# Side-chain swaps in a minibinder against a CdiI immunity protein domain

The target was a CdiI immunity protein domain-containing protein from Cyanobacteriota: MLMESPLRDEVRRLADEAFHHKLISGYGDGEFSDEFQIVFQGKPRHYPLDAARVFLRRLLESEVSQQA

The starting design was an 81-residue minibinder: MSEEDYEYLDSIELEFEAKSGKTKRIQLLADRNKKTGRYGIYSLINGNFKSKYIDDKKKYERRLKKAKKKLRKIKKKLEKQ

Computed backbone of the complex, before any changes:
């Protein structure tokens, strides 16, 4: 049985989208299993998964809002 | 853990134009987990993220120096693309 959660899958998708929009420099699994790492503004940012989701959603919303 | 639990230590960012005309960006970053004392070294090469965690300060220093040298070799390789 897979141990990955829908939350981690969502965070990974958001991070990949943010990366391709050049909003972040990279992303990967965190030091701990319930965390995620995002390289933003020249620094490794260490987030719990839910915080990473919030951060990435805000980034994507602000950048792609031009469609509105 | 949160961003405040980590102590920023080092970074190198190399941005350059390859022979093809494409802009390339590679990075090396380092921090330390203040709660555990573990060092982290992170590399980004064309978006490919890799991490290494090291407990010993002297081993971290050697690994960081080697990583910086490797980054310069990677830059030279990518410049030719």
């Amino acid at each position: 049985m897979l141990m990955e959660s829908p939350l981690r899958d969502e965070v990974r998708r958001l991070a990949d989208e943010a990366f391709h929009h050049k909003l972040i420099s990279g992303y990967g699994d965190g030091e701990f299993s319930d965390e995620f790492q995002i390289v933003f503004q020249g620094k490794p940012r260490h987030y719990p998964l839910d915080a990473a989701r919030v951060f990435l959603r805000r980034l994507l919303e602000s950048e792609v809002s031009q469609q509105a | 853990m949160s961003e405040e639990d980590y102590e920023y230590l080092d970074s190198i960012e190399l941005e350059f134009e390859a022979k093809s005309g494409k802009t390339k960006r590679i990075q090396l970053l380092a921090d330390r987990n203040k709660k555990t004392g573990r060092y982290g070294i992170y590399s980004l090469i064309n978006g490919n993220f890799k991490s290494k965690y090291i407990d010993d300060k002297k081993k971290y220093e050697r690994r960081l120096k080697k990583a910086k040298k490797k980054l310069r070799k990677i830059k030279k390789k990518l410049e030719k693309q």

The site lay mostly on the target's β-strands. S25, Y27, G28, Q37 and V39 formed one part, the stretch from K43 to P48 formed another, and a loop presented E31 and F32. The binder met this surface with four strands and its N-terminal loop.

All structures and outcomes here are predictions, with no affinity measurements behind them. Each round applied swaps to the best design so far, called the template, and was compared with it. Swaps always name binder residues.

## Round 1: E3N

E3, in the binder's N-terminal loop, formed a salt bridge with target R45. Swapping it for asparagine was predicted to stabilize the complex, and E3N entered the template.

N3 lay against target R45 and H46 and hydrogen-bonded to the H46 backbone, including a main-chain pairing. This probably outweighed losing the salt bridge and the bond from binder Q27 to target S25.

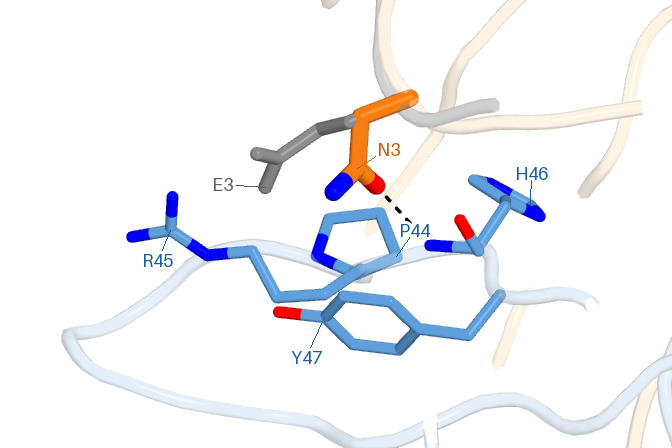
E3N beside target R45 and H46, with the old side chain gray, the new one orange and target residues blue. The close-ups each come from a single predicted structure, whose polar contacts are dashed; only those that persist from model to model count as bonds in the text.

## Round 2: M1S and F49L

Binder M1 touched target F32 and bonded through its backbone to E35, while F49, on the fourth strand, covered target Y27, G28, Q37 and V39. The modelled interaction was about as strong after the swaps, so the template stayed.

S1 lost the F32 contact. Binder L49 and G47 gained main-chain hydrogen bonds with target Y27, but binder Y53 lost its bond to Q37. Gains and losses may have cancelled.

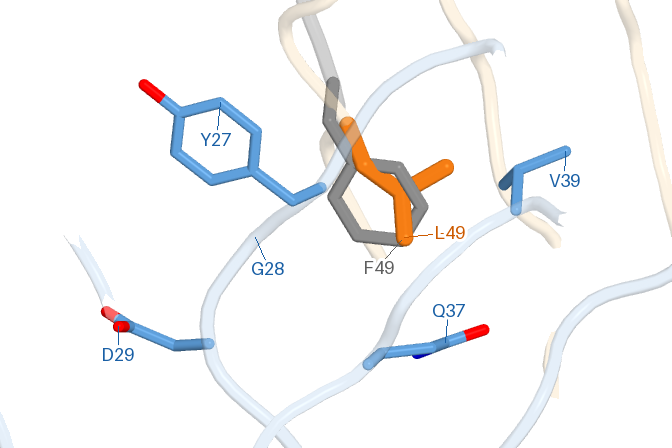
F49L among target Y27, G28, Q37 and V39.

## Round 3: S11G and F49L

Binder S11, on the first strand, had no steady target contact, and F49 still covered the patch around target Y27. The modelled interface improved, and both swaps were carried forward.

Binder L49 and G47 again paired with the Y27 backbone, and Y53 again released target Q37. Leucine may let the backbones approach more closely. G11 made no lasting contact, so the contacts did not explain the difference from round 2.

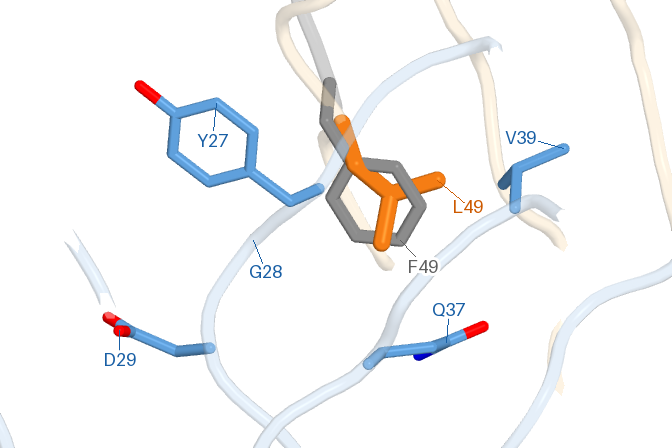
F49L with target Y27, G28, D29, Q37 and V39.

## Round 4: M1S and L44V

Binder M1 rested on target F32, and L44, on the third strand, on target S25, G26 and V39. Together the swaps were expected to help, and both joined the template.

S1 traded the F32 contact for another hydrogen bond to target E35, while V44 only grazed its neighbors. Binder Q27 and Y53 regained their bonds to target S25 and Q37. Smaller side chains may have let the sheet settle, though neither swap could be credited alone.

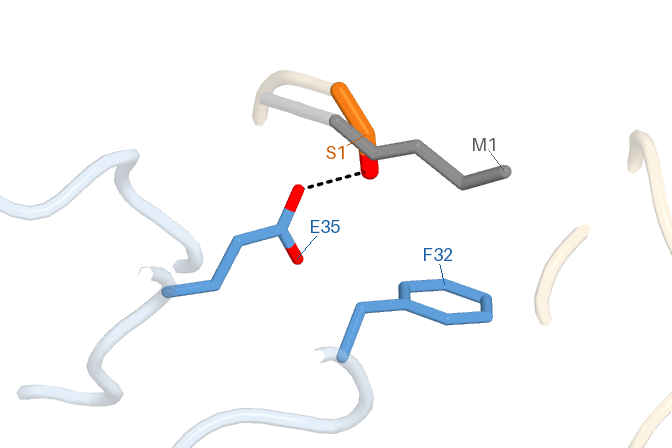
M1S beside target F32 and E35.

## Round 5: V44H and Y53E

Binder V44 lightly touched target S25, G26 and V39. Y53 lay against target E31 and hydrogen-bonded to its backbone and to Q37. The modelled interface deteriorated sharply, and the pair was dropped.

The binder could not be placed reliably, leaving no contacts to interpret. Histidine may have fitted poorly near V39, or glutamate may have repelled E31.

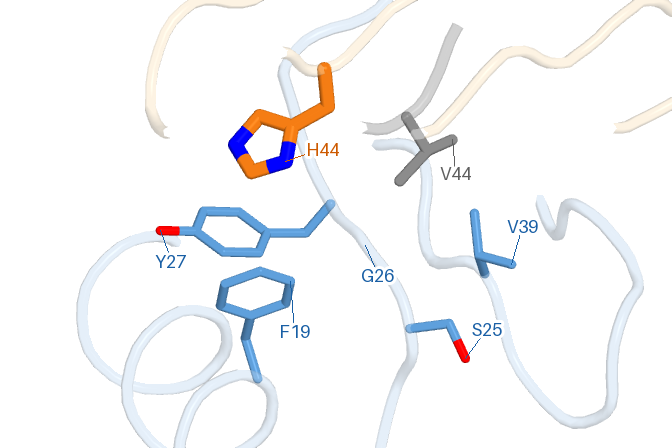
V44H with target F19, S25, G26, Y27 and V39.

## Round 6: D31N and V44R

Binder D31, on the second strand, hydrogen-bonded to target H46, and V44 sat near target V39. These swaps were predicted to destabilize the complex severely and were discarded.

Again the binding geometry was uncertain. This round and the previous one both put a large polar residue at position 44, suggesting a poor fit there, but the accompanying swaps could also have been responsible.

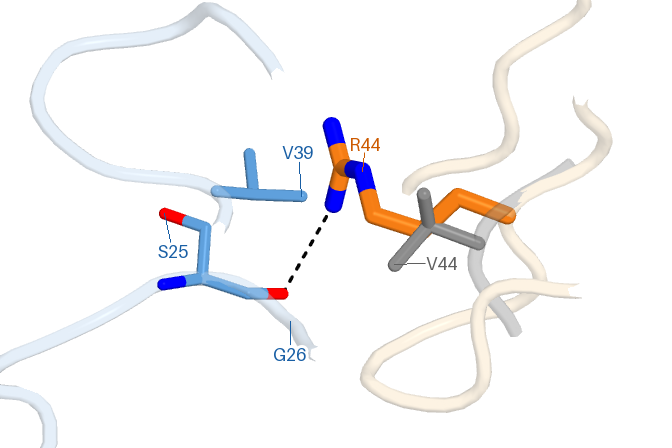
V44R with target S25, G26 and V39.

## Round 7: R38K and Y42A

On the binder's third strand, R38 formed a salt bridge with target E31, and Y42 leaned on target Q37 and P44. The pair was expected to make little difference, and the template was unchanged.

K38 scarcely reached E31, and A42 had no steady contact. Binder Y53 lost its hydrogen bonds, while S51 gained one to Q37. The contacts did not explain why so much loss was tolerated.

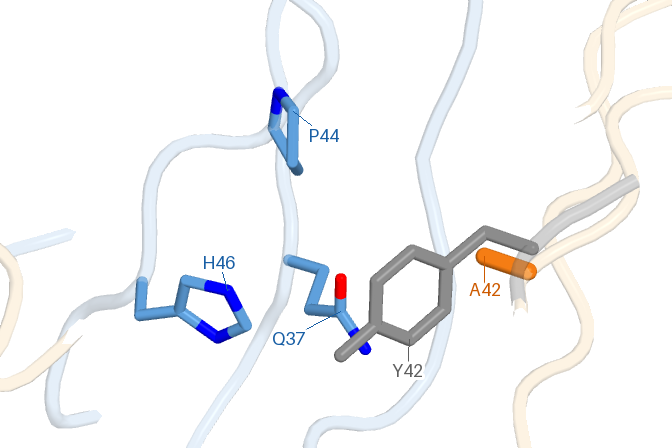
Y42A beside target Q37, P44 and H46.

## Round 8: D31Q

Binder D31, the hydrogen-bond partner of target H46, became glutamine. The modelled interaction got weaker, so aspartate stayed.

Q31 kept the bond, but binder Y8, Q27 and L29 lost contacts with target K43, S25 and V39, respectively. Accommodating the longer, neutral side chain probably shifted the sheet.

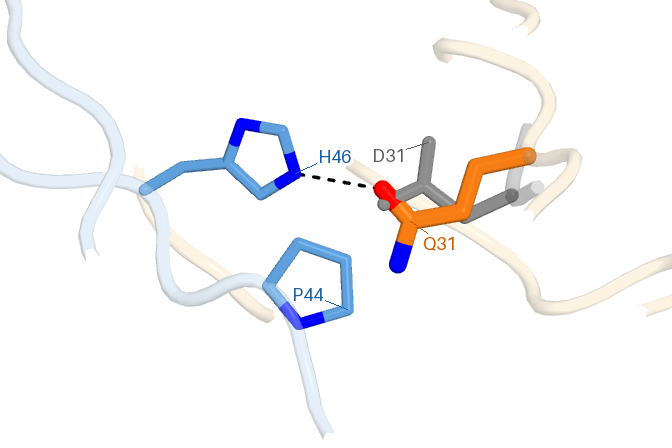
D31Q near target P44 and H46.

## Round 9: L49P

Binder L49 paired with the backbone of target Y27 and nestled against Y27, G28 and Q37. Proline was expected to hurt greatly and was not kept.

P49 retained the packing but lost the main-chain bond, and binder Y53 lost its bond to Q37. Proline has no amide hydrogen and restricts the backbone, which likely spoiled the strand pairing.

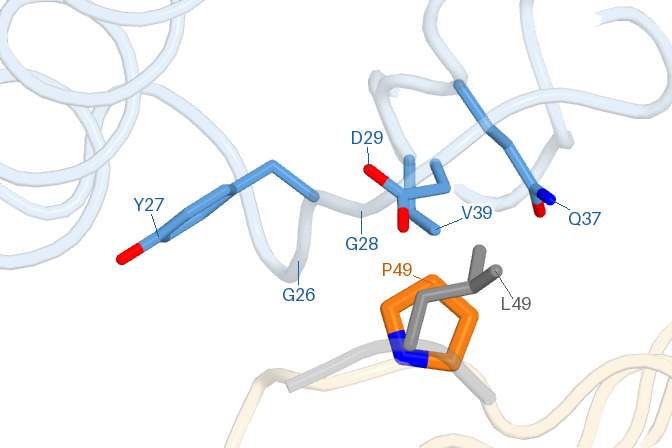
L49P among target Y27, G28 and Q37.

## Round 10: Q27L and S51P

Binder Q27 hydrogen-bonded to target S25, and S51 brushed target D29 and Q37. The modelled interface held roughly level, and neither swap was adopted.

L27 only skimmed target S25 and V39, P51 made no stable contact, and binder L29 picked up target K43. The S25 bond therefore seemed dispensable.

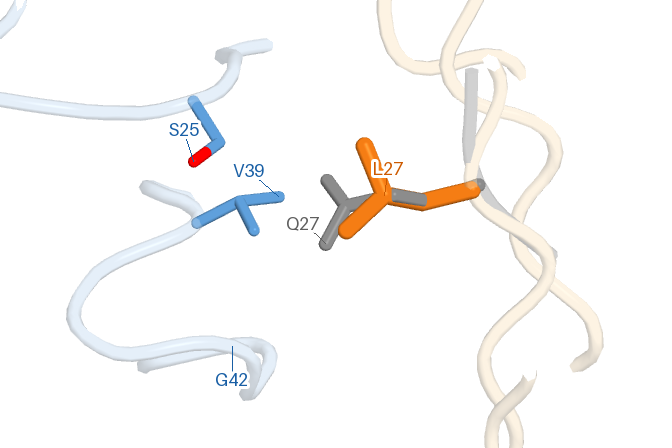
Q27L near target S25, V39 and G42.

## Round 11: L49F

Binder L49, paired with the target Y27 backbone, reverted to phenylalanine. This was predicted to destabilize the complex, and the template kept leucine.

F49 added contact with target V39, but neither it nor binder G47 bonded to Y27. This isolated swap suggested that backbone pairing was worth more than the ring's extra packing.

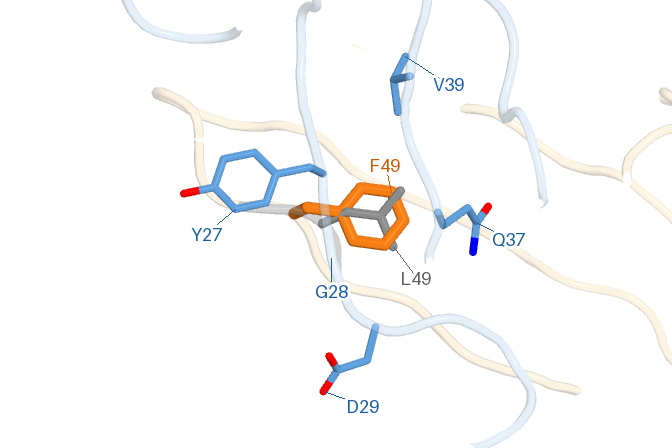
L49F against target Y27, G28, Q37 and V39.

## Round 12: D31Q and L49Y

Binder D31 bonded to target H46, and L49 to the target Y27 backbone. With both replaced, the modelled interaction became much weaker, and the template stood.

Q31 still reached H46, but Y49 lost the Y27 pairing and its contact with target Q37. Binder Y8 and Q27 also lost contacts, and new bonds to target D29 and E31 apparently did not compensate. Like phenylalanine, tyrosine may have held the backbones apart.

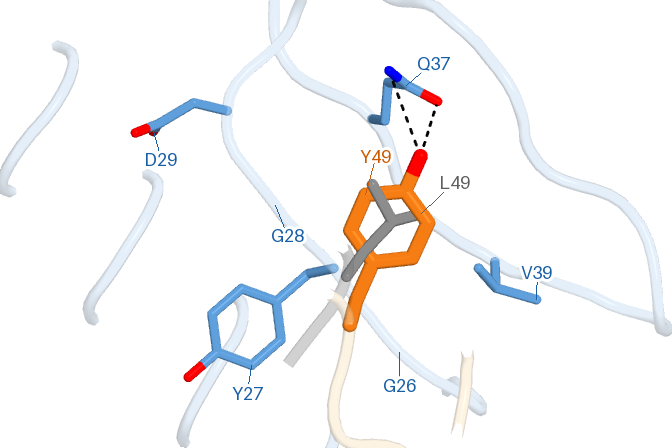
L49Y among target Y27, G28, D29 and Q37.

## Round 13: N33Y

N33, on the binder's second strand, hydrogen-bonded to target E31. Tyrosine made the modelled interface deteriorate greatly and was rejected.

Y33 merely grazed target F32, and binder Y6 also lost its bond to E31. The ring was probably too bulky for the polar network around that glutamate.

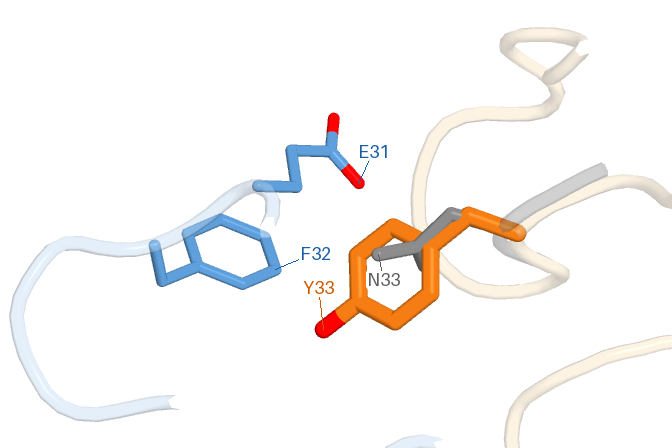
N33Y beside target E31 and F32.

## Round 14: D31V and Y53S

Binder D31 bonded to target H46, while Y53 spanned target E31 and Q37. A large destabilization of the complex was predicted, and the swaps were set aside.

V31 touched target P44 in place of the H46 bond, and S53 offered only a backbone bond to E31. Binder S1, Y6 and Q27 also lost hydrogen bonds. New ones from binder Y42 and S51 seemingly fell short, and either swap could have driven the decline.

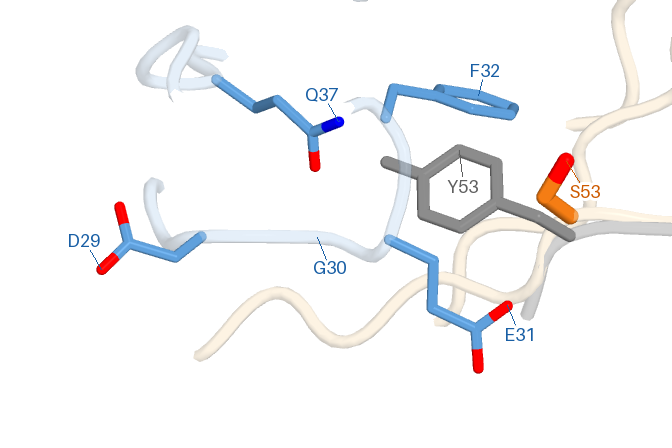
Y53S near target D29, E31 and Q37.

## Round 15: S51T and Y53F

Binder S51 sat at the edge of target D29 and Q37, and Y53 bonded to Q37 and the E31 backbone. The pair was expected to hurt substantially and was not carried forward.

F53 still lay against E31 but made no hydrogen bonds, and T51 hardly touched Q37. The missing hydroxyl was a plausible cause, although round 7 lost the same bonds at little cost, and threonine may have contributed.

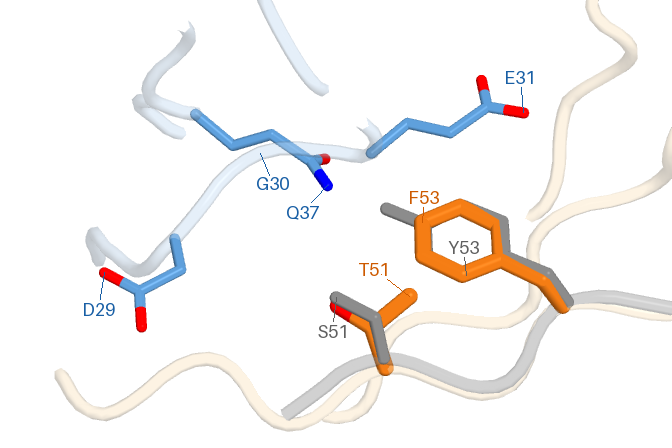
Y53F and S51T with target D29, G30, E31 and Q37.

## Round 16: S2H and Y6N

Binder S2 brushed target H46, while Y6 rested on H46 and hydrogen-bonded to target E31. The modelled interaction weakened, leaving the template as it was.

H2 gained packing against target Y47 and P48, and N6 stayed on H46, but neither N6 nor binder N33 bonded to E31. Asparagine was probably too short to replace tyrosine in that network.

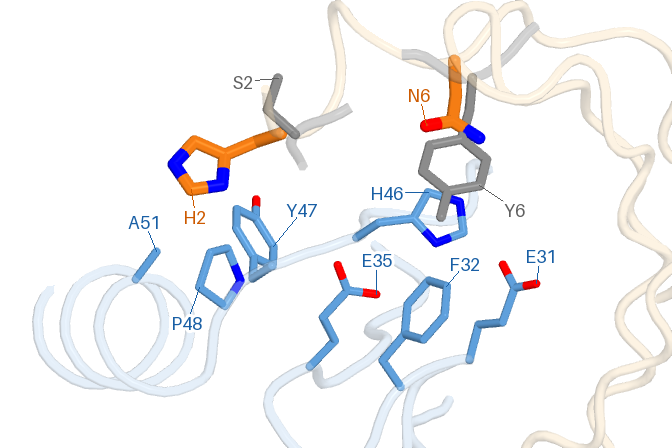
Y6N and S2H near target E31, H46, Y47 and P48.

## Round 17: N3D and R38D

Binder N3 touched target R45 and bonded to the H46 backbone, and R38 paired with the charge of target E31. The swaps were predicted to destabilize the complex strongly and were dropped.

D3 formed a salt bridge with R45 but gave up the backbone bond. D38 put a negative charge beside E31, which lost its bonds to binder Y6 and N33. Repulsion was a likely contributor, though it was not tested alone.

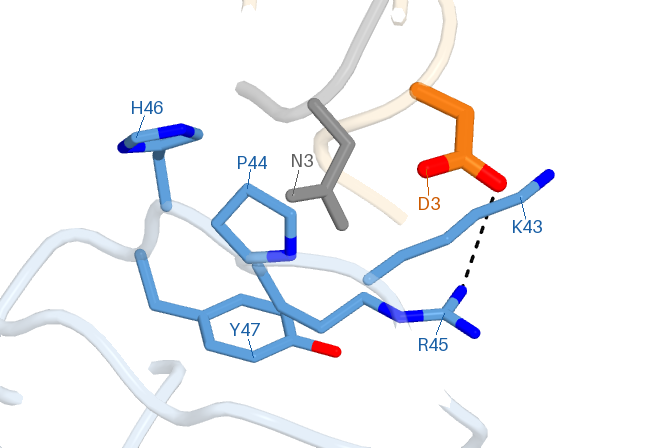
N3D beside target R45 and H46.

## Round 18: D31Y and N33R

Binder D31 and N33 hydrogen-bonded to target H46 and E31, respectively. The modelled interface deteriorated markedly, so both original residues stayed.

Y31 reached target G42, K43 and P44, and R33 formed salt bridges with target E31 and E35. However, binder N3 lost its contacts and S1 its backbone bond to E35. The larger residues may have made their new contacts by displacing the N-terminal loop.

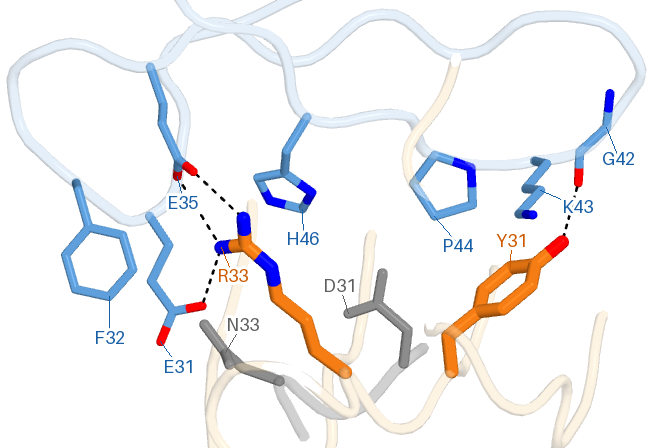
N33R and D31Y among target E31, E35, G42, K43, P44 and H46.

## Round 19: S1M and L49F

Binder S1 bonded to target E35, and L49 paired with target Y27. Restoring the starting residues was expected to hurt, and the template was retained.

M1 regained target F32 at the cost of serine's side-chain bond. F49 regained target V39, but the backbone bonds to Y27 disappeared. Given round 11, L49F could have accounted for the outcome by itself.

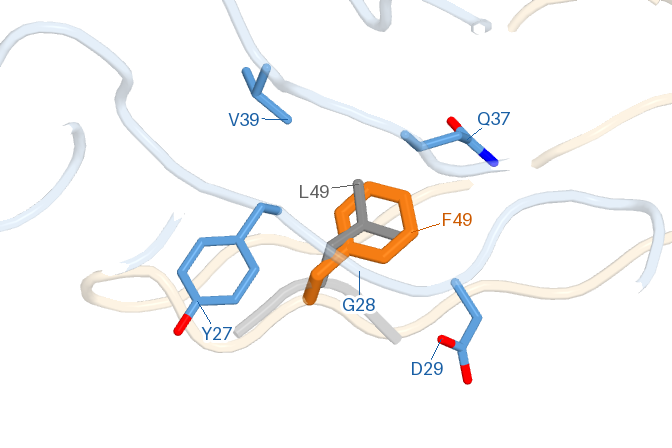
L49F beside target Y27, G28, Q37 and V39.

## The resulting design

The best design was the round 4 template, carrying M1S, E3N, S11G, L44V and F49L. Its interface was confidently predicted, and its modelled interaction was much stronger than the starting design's.

Final sequence: SSNEDYEYLDGIELEFEAKSGKTKRIQLLADRNKKTGRYGIYSVINGNLKSKYIDDKKKYERRLKKAKKKLRKIKKKLEKQ

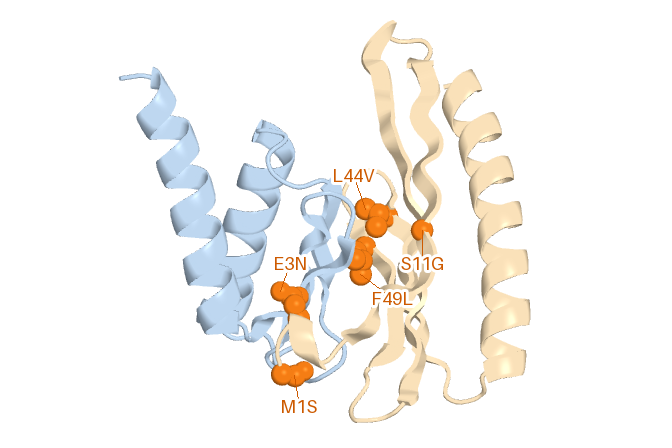
The final complex, with the target pale blue, the binder pale orange and side chains that differ from the start as orange spheres.

## What this target wants from a binder

The predictions favored hydrogen bonds to the target's backbone. Leucine at binder position 49 went with main-chain pairing to target Y27, which aromatic residues and proline lost. Asparagine at position 3 engaged the target H46 backbone and was preferred to a glutamate salt bridge.

Around target E31, they favored a polar network of binder Y6, N33, R38 and Y53, with a short aspartate at position 31 facing target H46. Binder Y8, L29 and Y42 supplied packing around target P44, although Y42A was tolerated alongside R38K. Serine at position 1 and valine at 44 were favored as a pair.

The predictions argued against bulky residues at binder positions 31 and 33. On the less certain evidence of paired swaps, they also disfavored large polar residues at 44, negative charge at 38, and replacing the tyrosines at 6 and 53. Extra packing or salt bridges generally did not pay when they displaced the existing hydrogen bonds.